# Editing an antibody against a YCII-related protein

Our target is a YCII-related domain-containing protein from Auriculariales.

Target sequence: MSLPPVTNYLVVAYDVPDSKRPVHREEHLAGAKAAHDDGRLPVAGAMFDEGATKMIGSTMLFKAESLEAVRKIIESDPYYINGVWDKERITILPFFRGY

Starting antibody Fv, numbered sequentially along each chain: VH: QVQLQESGPGLVKPSETLSLTCTVSGGPVLKSFTKAGWIRQPPGKGLEWIGSINFNGYLMYNPSLKSRVTISVDTSKNQFSLKMNSMTAADTAVYYCARIENKFTEDSEEEYYIVFDYWGQGTLVTVSS VL: QSALTQPPSVSGAPGQRVAISCTGSSANIGDDSYLHWYQQLPRTAPKLLIYGGSKRASGVPDRFSGSQSGTSASLVITGLQPEDEADYFCQSFDSNRDVFVFGTGTKVTVL

In silico complex, binder last:
């Protein structure tokens, strides 16, 4: 049995100013860990400000069948639903992984 | 392991500039997600963060002191420095250098804590005529 | 004005339990900031004791424990020993002012 072909998708999502990221972190990370353990989210992490003191966004690399599949995952994420991420500052792009 | 040691004069005259150096051994002065910082403690009182420089050279200063303070790093000597202008008697304190660490837990890459994990022994600076 | 308030002193006999509070506010240190604890033995530099509200630093005995609810935290010492006589400071980052903030400090006296 072969699975549908998958592509890497890079997601960069910036937080709103003074976001409530810590409030929703546990729920977000539970979903991220499940996806990581399943091989669907090989890379994920938080971006810091220049001072490396405050988290200001997220970067994720998904394996998925389509951009729309990734968009649905992002829109169901606790950070999206609860307004941690700025919905106008989310980028989802096909990503060629050279390494 | 990482050790820090302050050096500099113990006595400074009013209106003069304090110059302190912190020498780091057992590791680099800065590594990823660390800051090199200065803290002071007036005799019998609490701790006050003065400022820090991070691994990318980004400076943060306590706003109450910012106009008088310069922090710099010299990676070739594995040292960082504090200069504080216009010293007054109110600036008499023990001055500590420290390395400020982002601790990340094994449980999650998003759970982190910013702590003062490595401290020098401290050096008393007295401001007096 | 300090954003983190502690009682000036607490005392207990050897073997007893003492608790130290650290009280902040969301207006001063932001919601969900973690509080950390430092022990300062006489004439020495502070040493990290508890971080993330409840995690013990390496080498810290289990008689030291911490808890945090919102912007307030508690450090508990059980089985108090003479060597626990020290000043204890909480610390956080005030994200509203971009300042590292230390609490007012608590002197623990062992009777």
């Amino acid at each position: 049995m072969s699975l549908p072909p998958v592509t890497n998708y890079l997601v960069v999502a910036y937080d709103v100013p003074d976001s409530k990221r810590p409030v929703h972190r546990e729920e977000h990370l539970a979903g991220a860990k499940a996806a990581h353990d399943d091989g669907r989210l090989p890379v994920a992490g938080a971006m810091f400000d220049e001072g490396a003191t405050k988290m200001i966004g997220s970067t994720m690399l998904f394996k998925a069948e389509s951009l729309e599949a990734v968009r649905k995952i992002i829109e169901s994420d606790p950070y999206y639903i609860n307004g941690v991420w700025d919905k106008e500052r989310i980028t989802i792009l096909p990503f060629f992984r050279g390494y | 392991q990482v050790q820090l040691q302050e050096s500099g004069p113990g006595l400074v005259k009013p209106s003069e500039t304090l110059s302190l150096t912190c020498t780091v051994s057992g590791g680099p002065v800065l590594k990823s997600f660390t800051k090199a910082g200065w803290i002071r403690q007036p005799p019998g009182k609490g701790l006050e963060w003065i400022g820090s420089i991070n691994f990318n050279g980004y400076l943060m200063y306590n706003p109450s002191l910012k106009s008088r303070v310069t922090i710099s790093v010299d990676t070739s000597k594995n040292q960082f420095s504090l200069k504080m202008n216009s010293m007054t008697a109110a600036d008499t304190a023990v001055y500590y250098c420290a390395r400020i660490e982002n601790k990340f837990t094994e449980d999650s890459e998003e759970e982190y804590y910013i702590v003062f994990d490595y401290w020098g022994q401290g050096t008393l600076v007295t401001v007096s005529s | 004005q300090s954003a983190l308030t502690q009682p000036p002193s607490v005392s207990g006999a050897p073997g007893q339990r003492v608790a130290i509070s650290c009280t902040g506010s969301s207006a001063n240190i932001g919601d969900d900031s973690y509080l950390h604890w430092y022990q300062q033995l006489p004439r020495t530099a502070p040493k990290l004791l508890i971080y993330g509200g409840s995690k013990r630093a390496s080498g810290v005995p289990d008689r030291f424990s911490g808890s945090q609810s919102g912007t307030s935290a508690s450090l508990v010492i059980t089985g108090l020993q003479p060597e626990d006589e020290a000043d204890y400071f909480c610390q956080s980052f005030d994200s509203n002012r971009d300042v590292f903030v230390f609490g007012t400090g608590t002197k623990v006296t062992v009777l």

Every structure and binding outcome here is computed, and none is measured.

## 1. VL N96H

VL N96H, compared with the running best, our starting design, produces about the same predicted binding. Asn96, in CDR-L3, has no stable contact with the target, and histidine only grazes target Asp18. With so little at stake, the tie is unsurprising, and we keep asparagine.

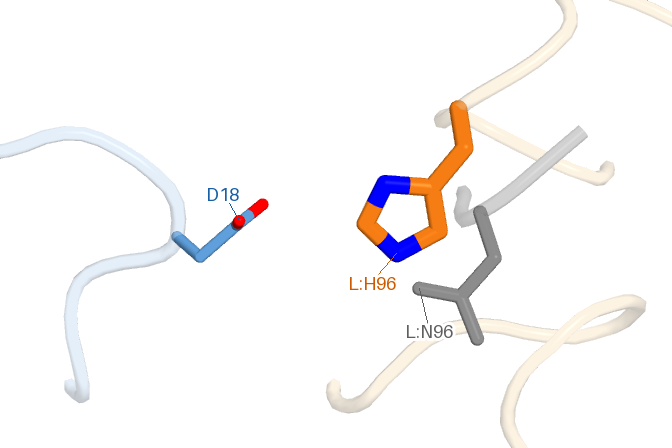
VL N96H near target Asp18, with the old side chain gray, the new one orange and target residues blue. In every panel, a dashed line is a polar contact in that particular model; the discussion ignores those that don't recur across predictions.

## 2. VH N54Y and Y58F

For VH N54Y with Y58F, predicted affinity drops sharply. In CDR-H2, Asn54 normally hydrogen-bonds to the backbone of the target's Glu50 and Gly51, while Tyr58 rests against the same loop residues. The variant cannot be placed reliably, so we can't say which edit does the damage. We keep neither.

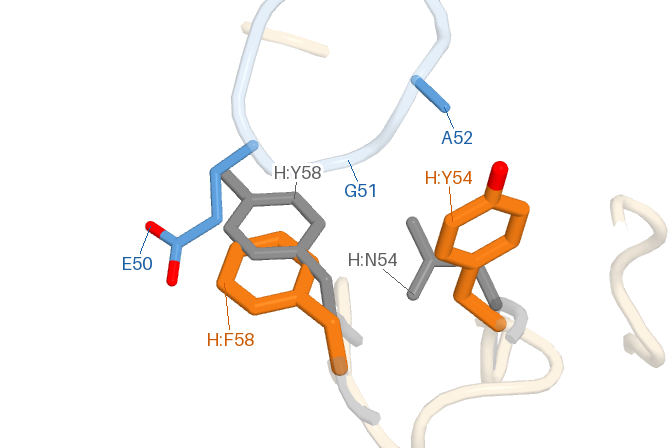
VH N54Y and Y58F with target Glu50, Gly51 and Ala52.

## 3. VH N102F and E110V

After VH N102F and E110V, the binder is expected to bind far more loosely. Both sit in CDR-H3, where Asn102 hydrogen-bonds to target Ala52's backbone. Look at how much Glu110 does: it forms a salt bridge with target Arg21, hydrogen-bonds to Tyr79, and lies against Arg25, Leu29, Ala46 and Met55. Hydrophobic replacements cannot supply those polar bonds, and no dependable pose emerges. We discard both.

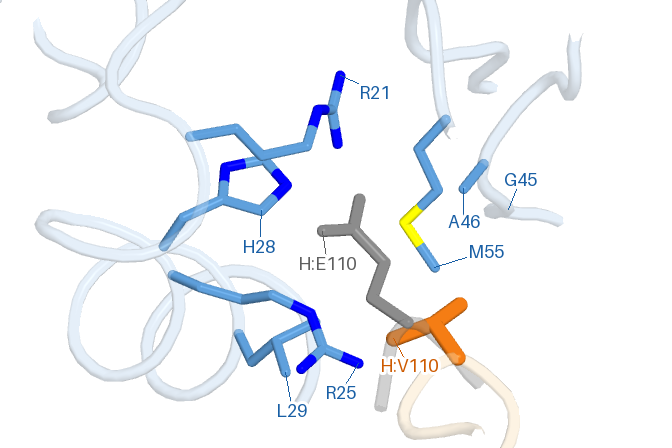
VH E110V among target Arg21, Arg25, Leu29, Ala46 and Met55.

## 4. VH E110S

VH E110S, set against the running best, produces looser predicted binding. Serine merely brushes target Arg25 and Leu29. Its neighbors pick up contacts: VH Glu109 bonds with target Arg21 and His28, and VH Ser108 with target Ala44's backbone. Apparently that cannot replace glutamate's reach and charge at 110, so Glu110 stays.

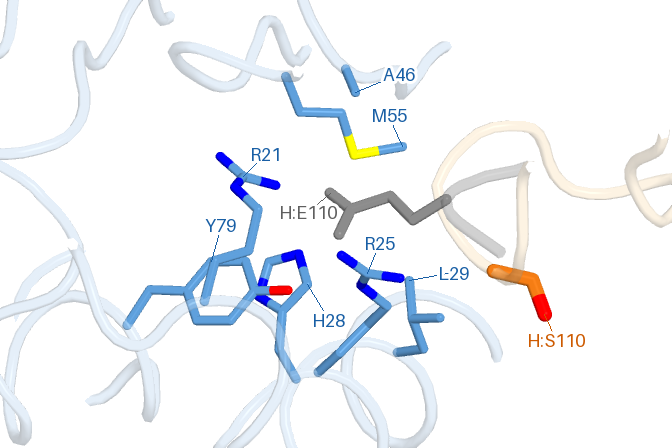
VH E110S with target Arg21, Arg25, Leu29 and Tyr79.

## 5. VH K35L and E111Y

With VH K35L and E111Y, computed affinity is far lower. Lys35, in CDR-H1, donates hydrogen bonds to the backbone of target Gly51 and Ala52, which leucine's side chain cannot do. Glu111, in CDR-H3, only skims target Arg25. That makes lysine's loss the likelier cause, but the pose is uncertain and the edits come together. Both are dropped.

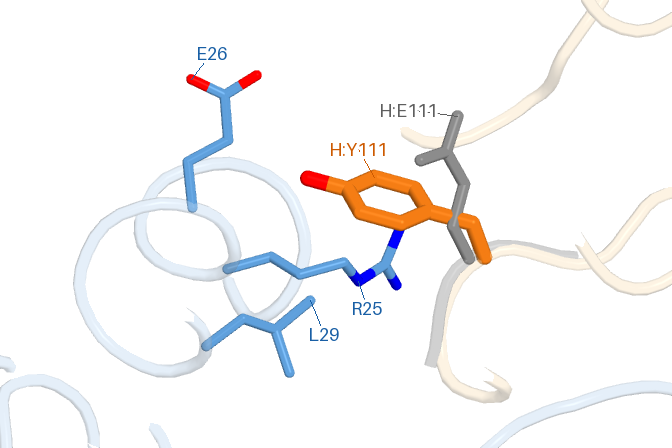
VH E111Y near target Arg25, Glu26 and Leu29.

## 6. VH E110I

After VH E110I, the binder likely binds more loosely, by prediction. Isoleucine keeps contact with target Leu29 but gives up the bonds to Arg21 and Tyr79, and VH Tyr112 loses its hydrogen bond to target Thr53's backbone. Neither a small polar residue nor a hydrophobic one matches Glu110, which we retain.

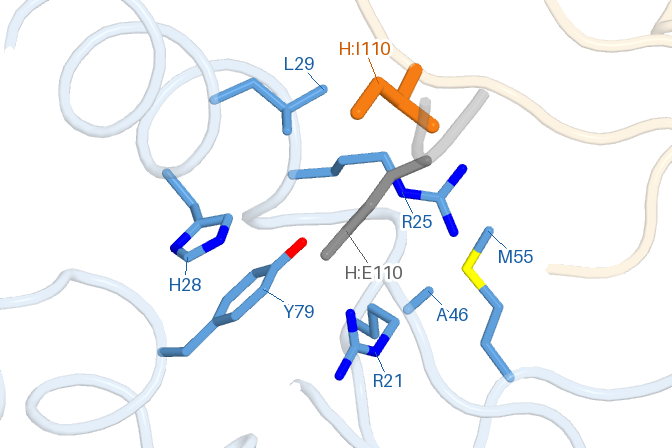
VH E110I with target Arg21, Leu29 and Tyr79.

## 7. VH F104M and VL D32Y

VH F104M with VL D32Y produces looser modelled binding than the running best. Phe104, in CDR-H3, sits against target Phe48, an aromatic pairing that methionine replaces with no lasting contact. In CDR-L1, residue 32 trades target Pro22 for Asp18, and VL Tyr34 takes over the proline.

Elsewhere, VH Asn54 loses both backbone bonds, though VH Asn56 picks up target Glu50. The interface shifts too widely to blame one edit, and we keep neither.

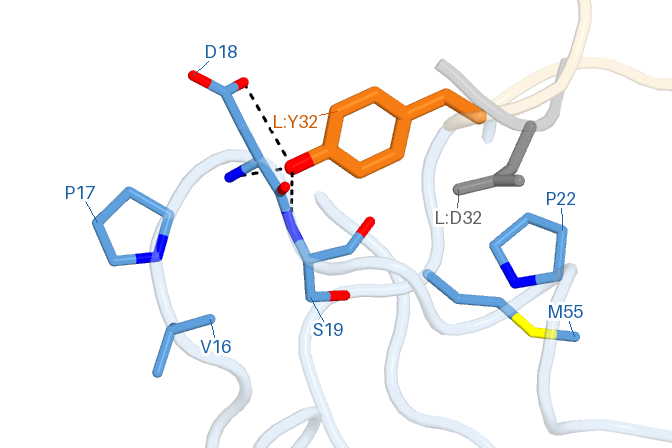
VL D32Y near target Asp18 and Pro22, with the old binder laid onto the new pose.

## 8. VH N102F

For VH N102F alone, predicted affinity goes down. Phenylalanine removes the amide that bonds to target Ala52's backbone, and the variant has no trustworthy pose. Either the lost bond or the added bulk could be responsible. Asn102 stays.

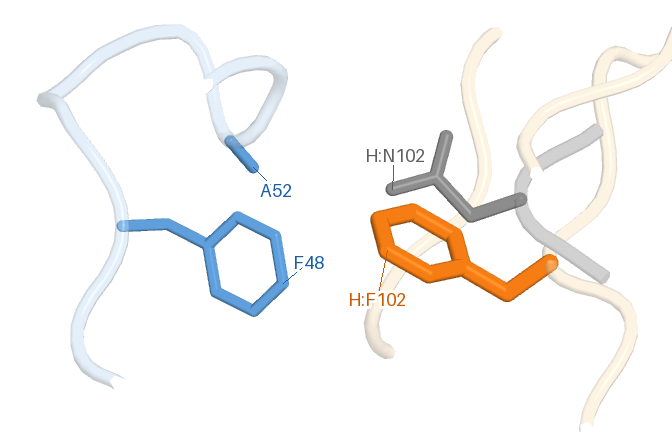
VH N102F beside target Phe48 and Ala52.

## 9. VH N54K and S108T

After VH N54K and S108T, the binder is predicted to bind much more weakly. Ser108, in CDR-H3, hardly meets target Leu29, whereas Asn54 holds the backbone of target Glu50 and Gly51. Lysine can donate hydrogen bonds but may be too long here. Without a reliable pose or separate edits, that remains a guess. We discard the pair.

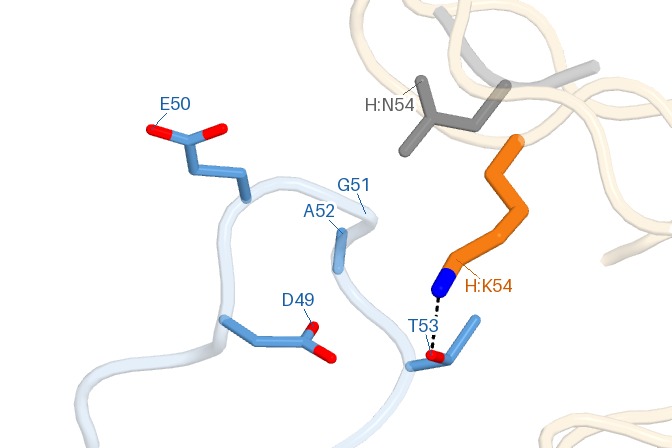
VH N54K beside target Glu50, Gly51 and Ala52.

## 10. VH K35R and VL D31Q

VH K35R with VL D31Q, compared with the running best, produces tighter predicted binding. Arginine keeps a long, positive donor on target Ala52's backbone, though the Gly51 bond goes. In CDR-L1, residue 31 exchanges a salt bridge with target Lys20 for contact with Pro22, and VH Met60 now meets target Thr53.

Perhaps the new packing outweighs the lost bonds, but we can't divide the credit. Both edits enter the running best.

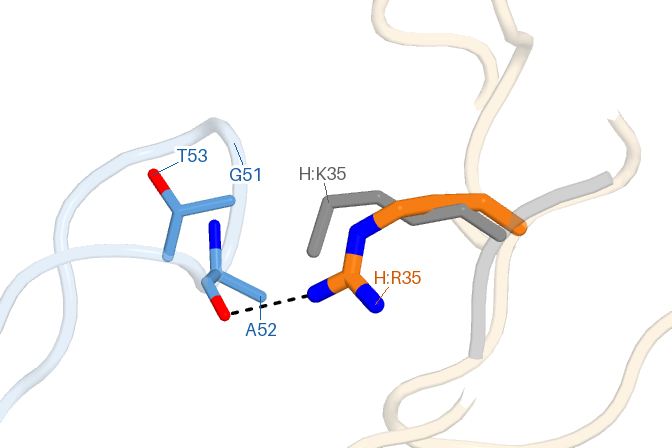
VH K35R with target Gly51, Ala52 and Thr53.

## 11. VH N54I and I114R

With VH N54I and I114R, computed affinity falls steeply. Isoleucine at 54 cannot make asparagine's bonds to the target backbone. In CDR-H3, arginine puts a long, charged group where Ile114 nestles against target Thr53. Either could disrupt the fit, and the placement is too uncertain to tell. Neither is kept.

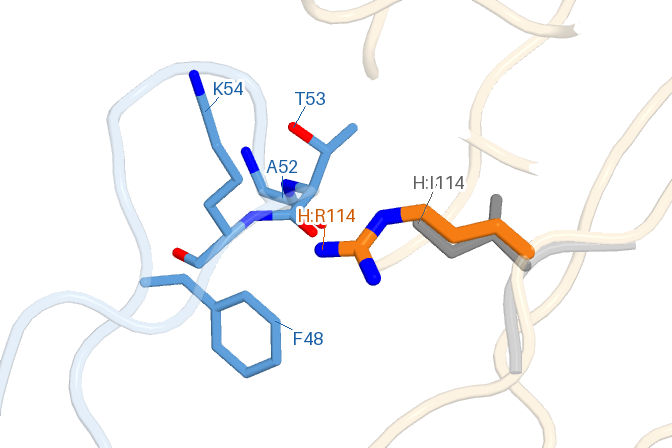
VH I114R near target Thr53 and Lys54, with the variant laid onto the earlier design's pose.

## 12. VH R35N and S108F

After VH R35N and S108F, the binder is expected to bind more loosely. Asparagine, probably too short, loses arginine's bond to target Ala52. Phe108 reaches target His36, but VL Asp98 loses a salt bridge with target Lys54 and sits near target Asp49, a like charge. The new aromatic contact seems not to cover those costs, and we drop both edits.

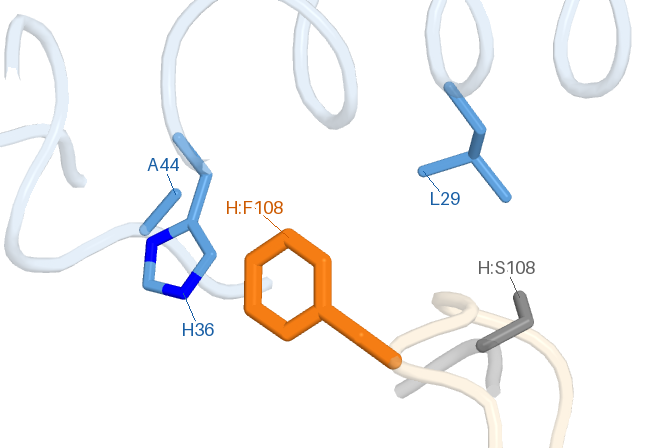
VH S108F with target Leu29, His36 and Ala44.

## 13. VH F33Y and VL D32G

VH F33Y with VL D32G produces predicted binding on a par with the running best. In CDR-H1, tyrosine covers target Phe48 and Ala52 just as phenylalanine does, while VL residue 32 only grazes target Pro22 either way. Similar contacts fit a similar outcome, and the running best stands.

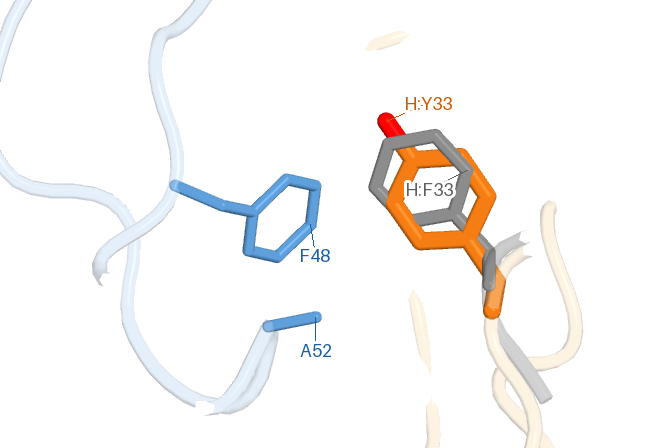
VH F33Y against target Phe48 and Ala52.

## 14. VH Y58E and VL D32T

For VH Y58E with VL D32T, predicted affinity is far down. VL Asp32 has only a slight contact with target Pro22 to lose. VH Tyr58, however, lies across target Glu50 and Gly51, and glutamate would replace its ring with a charge that could repel Glu50. That is a plausible cause, though no reliable pose confirms it. We keep neither.

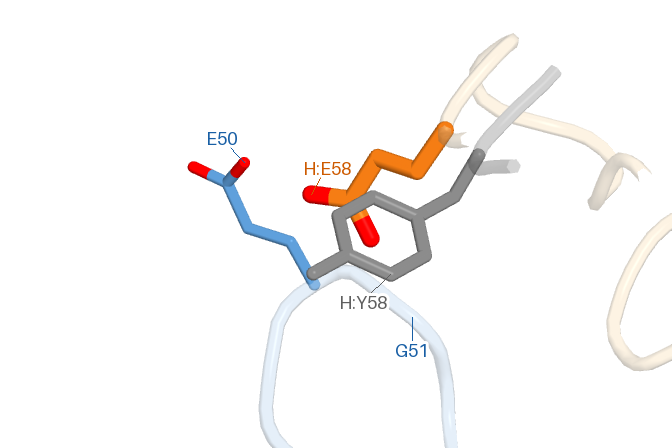
VH Y58E beside target Glu50 and Gly51.

## 15. VH R35Y and Y112A

After VH R35Y and Y112A, the modelled binder holds far more loosely. Arg35 bonds to target Ala52's backbone. Tyr112, in CDR-H3, contacts target Phe48, Thr53 and Met55 and hydrogen-bonds to Thr53's backbone; alanine removes both its ring and its hydroxyl. With two contact residues changed and no settled pose, we can't separate the effects. Both edits go.

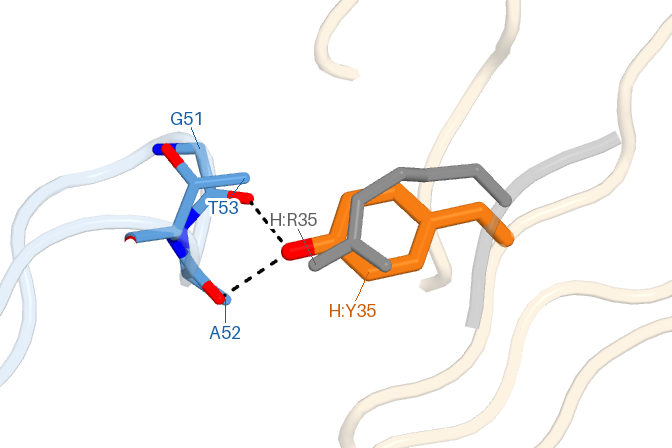
VH R35Y with target Gly51, Ala52 and Thr53.

## 16. VH E109L

VH E109L, compared with the running best, produces tighter predicted binding. This CDR-H3 glutamate only brushes target Met55, and leucine instead lightly touches target Leu29. A hydrophobic side chain may suit that helix surface better, but such faint contacts don't fully explain the gain. We carry Leu109 forward.

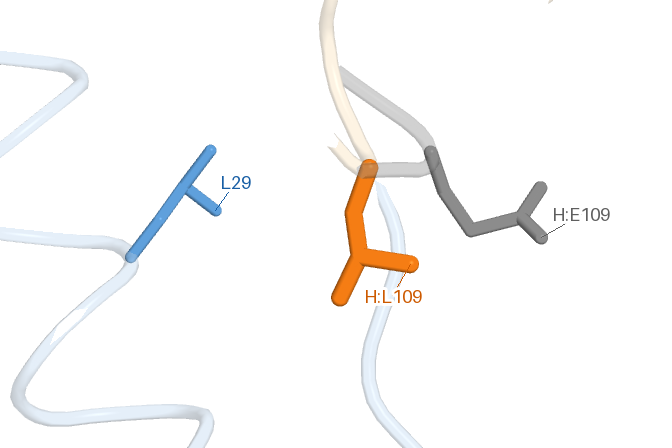
VH E109L near target Leu29.

## 17. VH N54Y

For VH N54Y alone, computed affinity declines. Tyrosine leans on target Gly51 and Ala52 but loses asparagine's two backbone bonds, and VH Phe55 loses contact with target Ala52. VH Asn56 gains a bond to target Glu50, apparently too little compensation. This loop seems to prefer a compact amide at 54, so Asn54 stays.

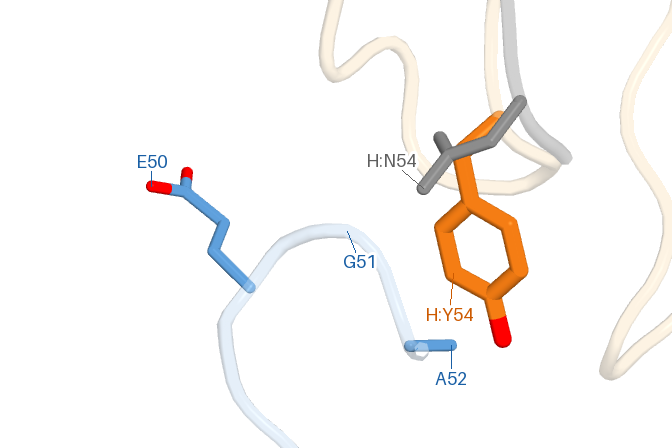
VH N54Y with target Glu50, Gly51 and Ala52.

## 18. VH S108Q and VL D32Y

After VH S108Q and VL D32Y, the binder is predicted to bind more tightly. Residue 108 goes from grazing target Arg25 and Leu29 to having no stable contact. VL Asp32, which by now forms a salt bridge with target Arg25, becomes a tyrosine lying against target Pro22 and Val23. VH Asn54 loses its bond to target Gly51.

The ring's hydrophobic contact is a tempting explanation, but D32Y is never tested alone, and in variant 7 it sits differently and accompanies a predicted loss. We keep both edits.

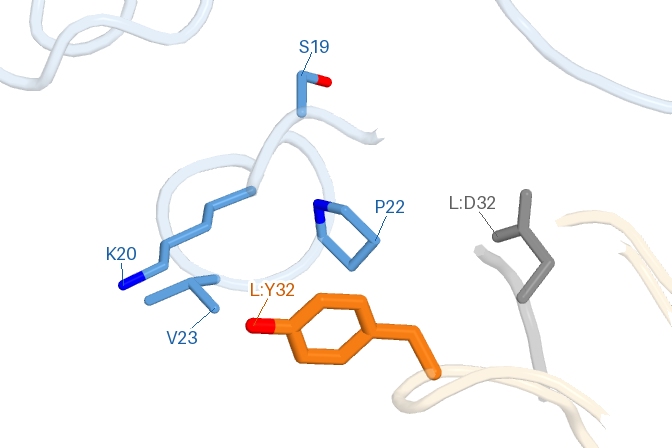
VL D32Y with target Pro22 and Val23, the old binder laid onto the new pose.

## What this target wants from a binder

Variant 18 is our overall best, carrying VH K35R, S108Q and E109L with VL D31Q and D32Y. Its interface is confidently modelled, and its predicted binding is far better than the starting design's.

Final design: VH: QVQLQESGPGLVKPSETLSLTCTVSGGPVLKSFTRAGWIRQPPGKGLEWIGSINFNGYLMYNPSLKSRVTISVDTSKNQFSLKMNSMTAADTAVYYCARIENKFTEDQLEEYYIVFDYWGQGTLVTVSS VL: QSALTQPPSVSGAPGQRVAISCTGSSANIGQYSYLHWYQQLPRTAPKLLIYGGSKRASGVPDRFSGSQSGTSASLVITGLQPEDEADYFCQSFDSNRDVFVFGTGTKVTVL

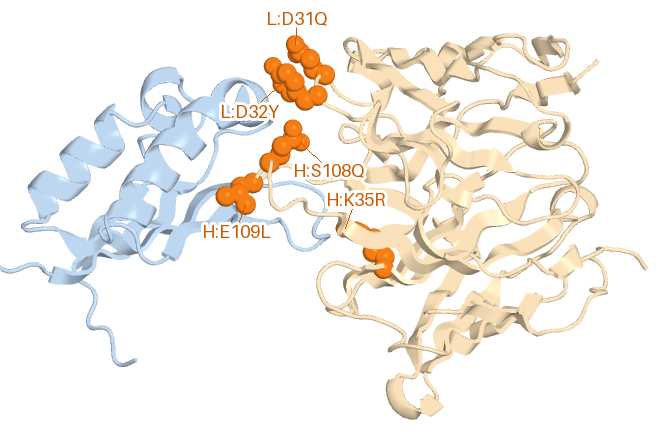
The whole final complex, with the target pale blue, the binder pale orange and side chains that differ from the start as orange spheres.

Along the target's Glu50 to Thr53 loop, the predictions favor side chains that hydrogen-bond to the backbone: asparagine at VH 54 and 102, tyrosine at VH 112, and a long, positive donor at VH 35. They also favor keeping aromatic rings at VH 33, 104 and 112 around target Phe48, VH Tyr58 over target Glu50 and Gly51, and VH Ile114 against target Thr53. Much of this evidence comes from paired edits.

On the helical side, they favor glutamate at VH 110, whose charge meets target Arg21 and Arg25. Nearby, they favor leucine at VH 109 against target Leu29 and, more tentatively, tyrosine at VL 32 against target Pro22 and Val23.

The clearest things to avoid are aromatic replacements for VH Asn54 or Asn102 and the loss of VH Glu110. In these predictions, added hydrophobic contact pays at the edges of the interface, provided those polar anchors remain.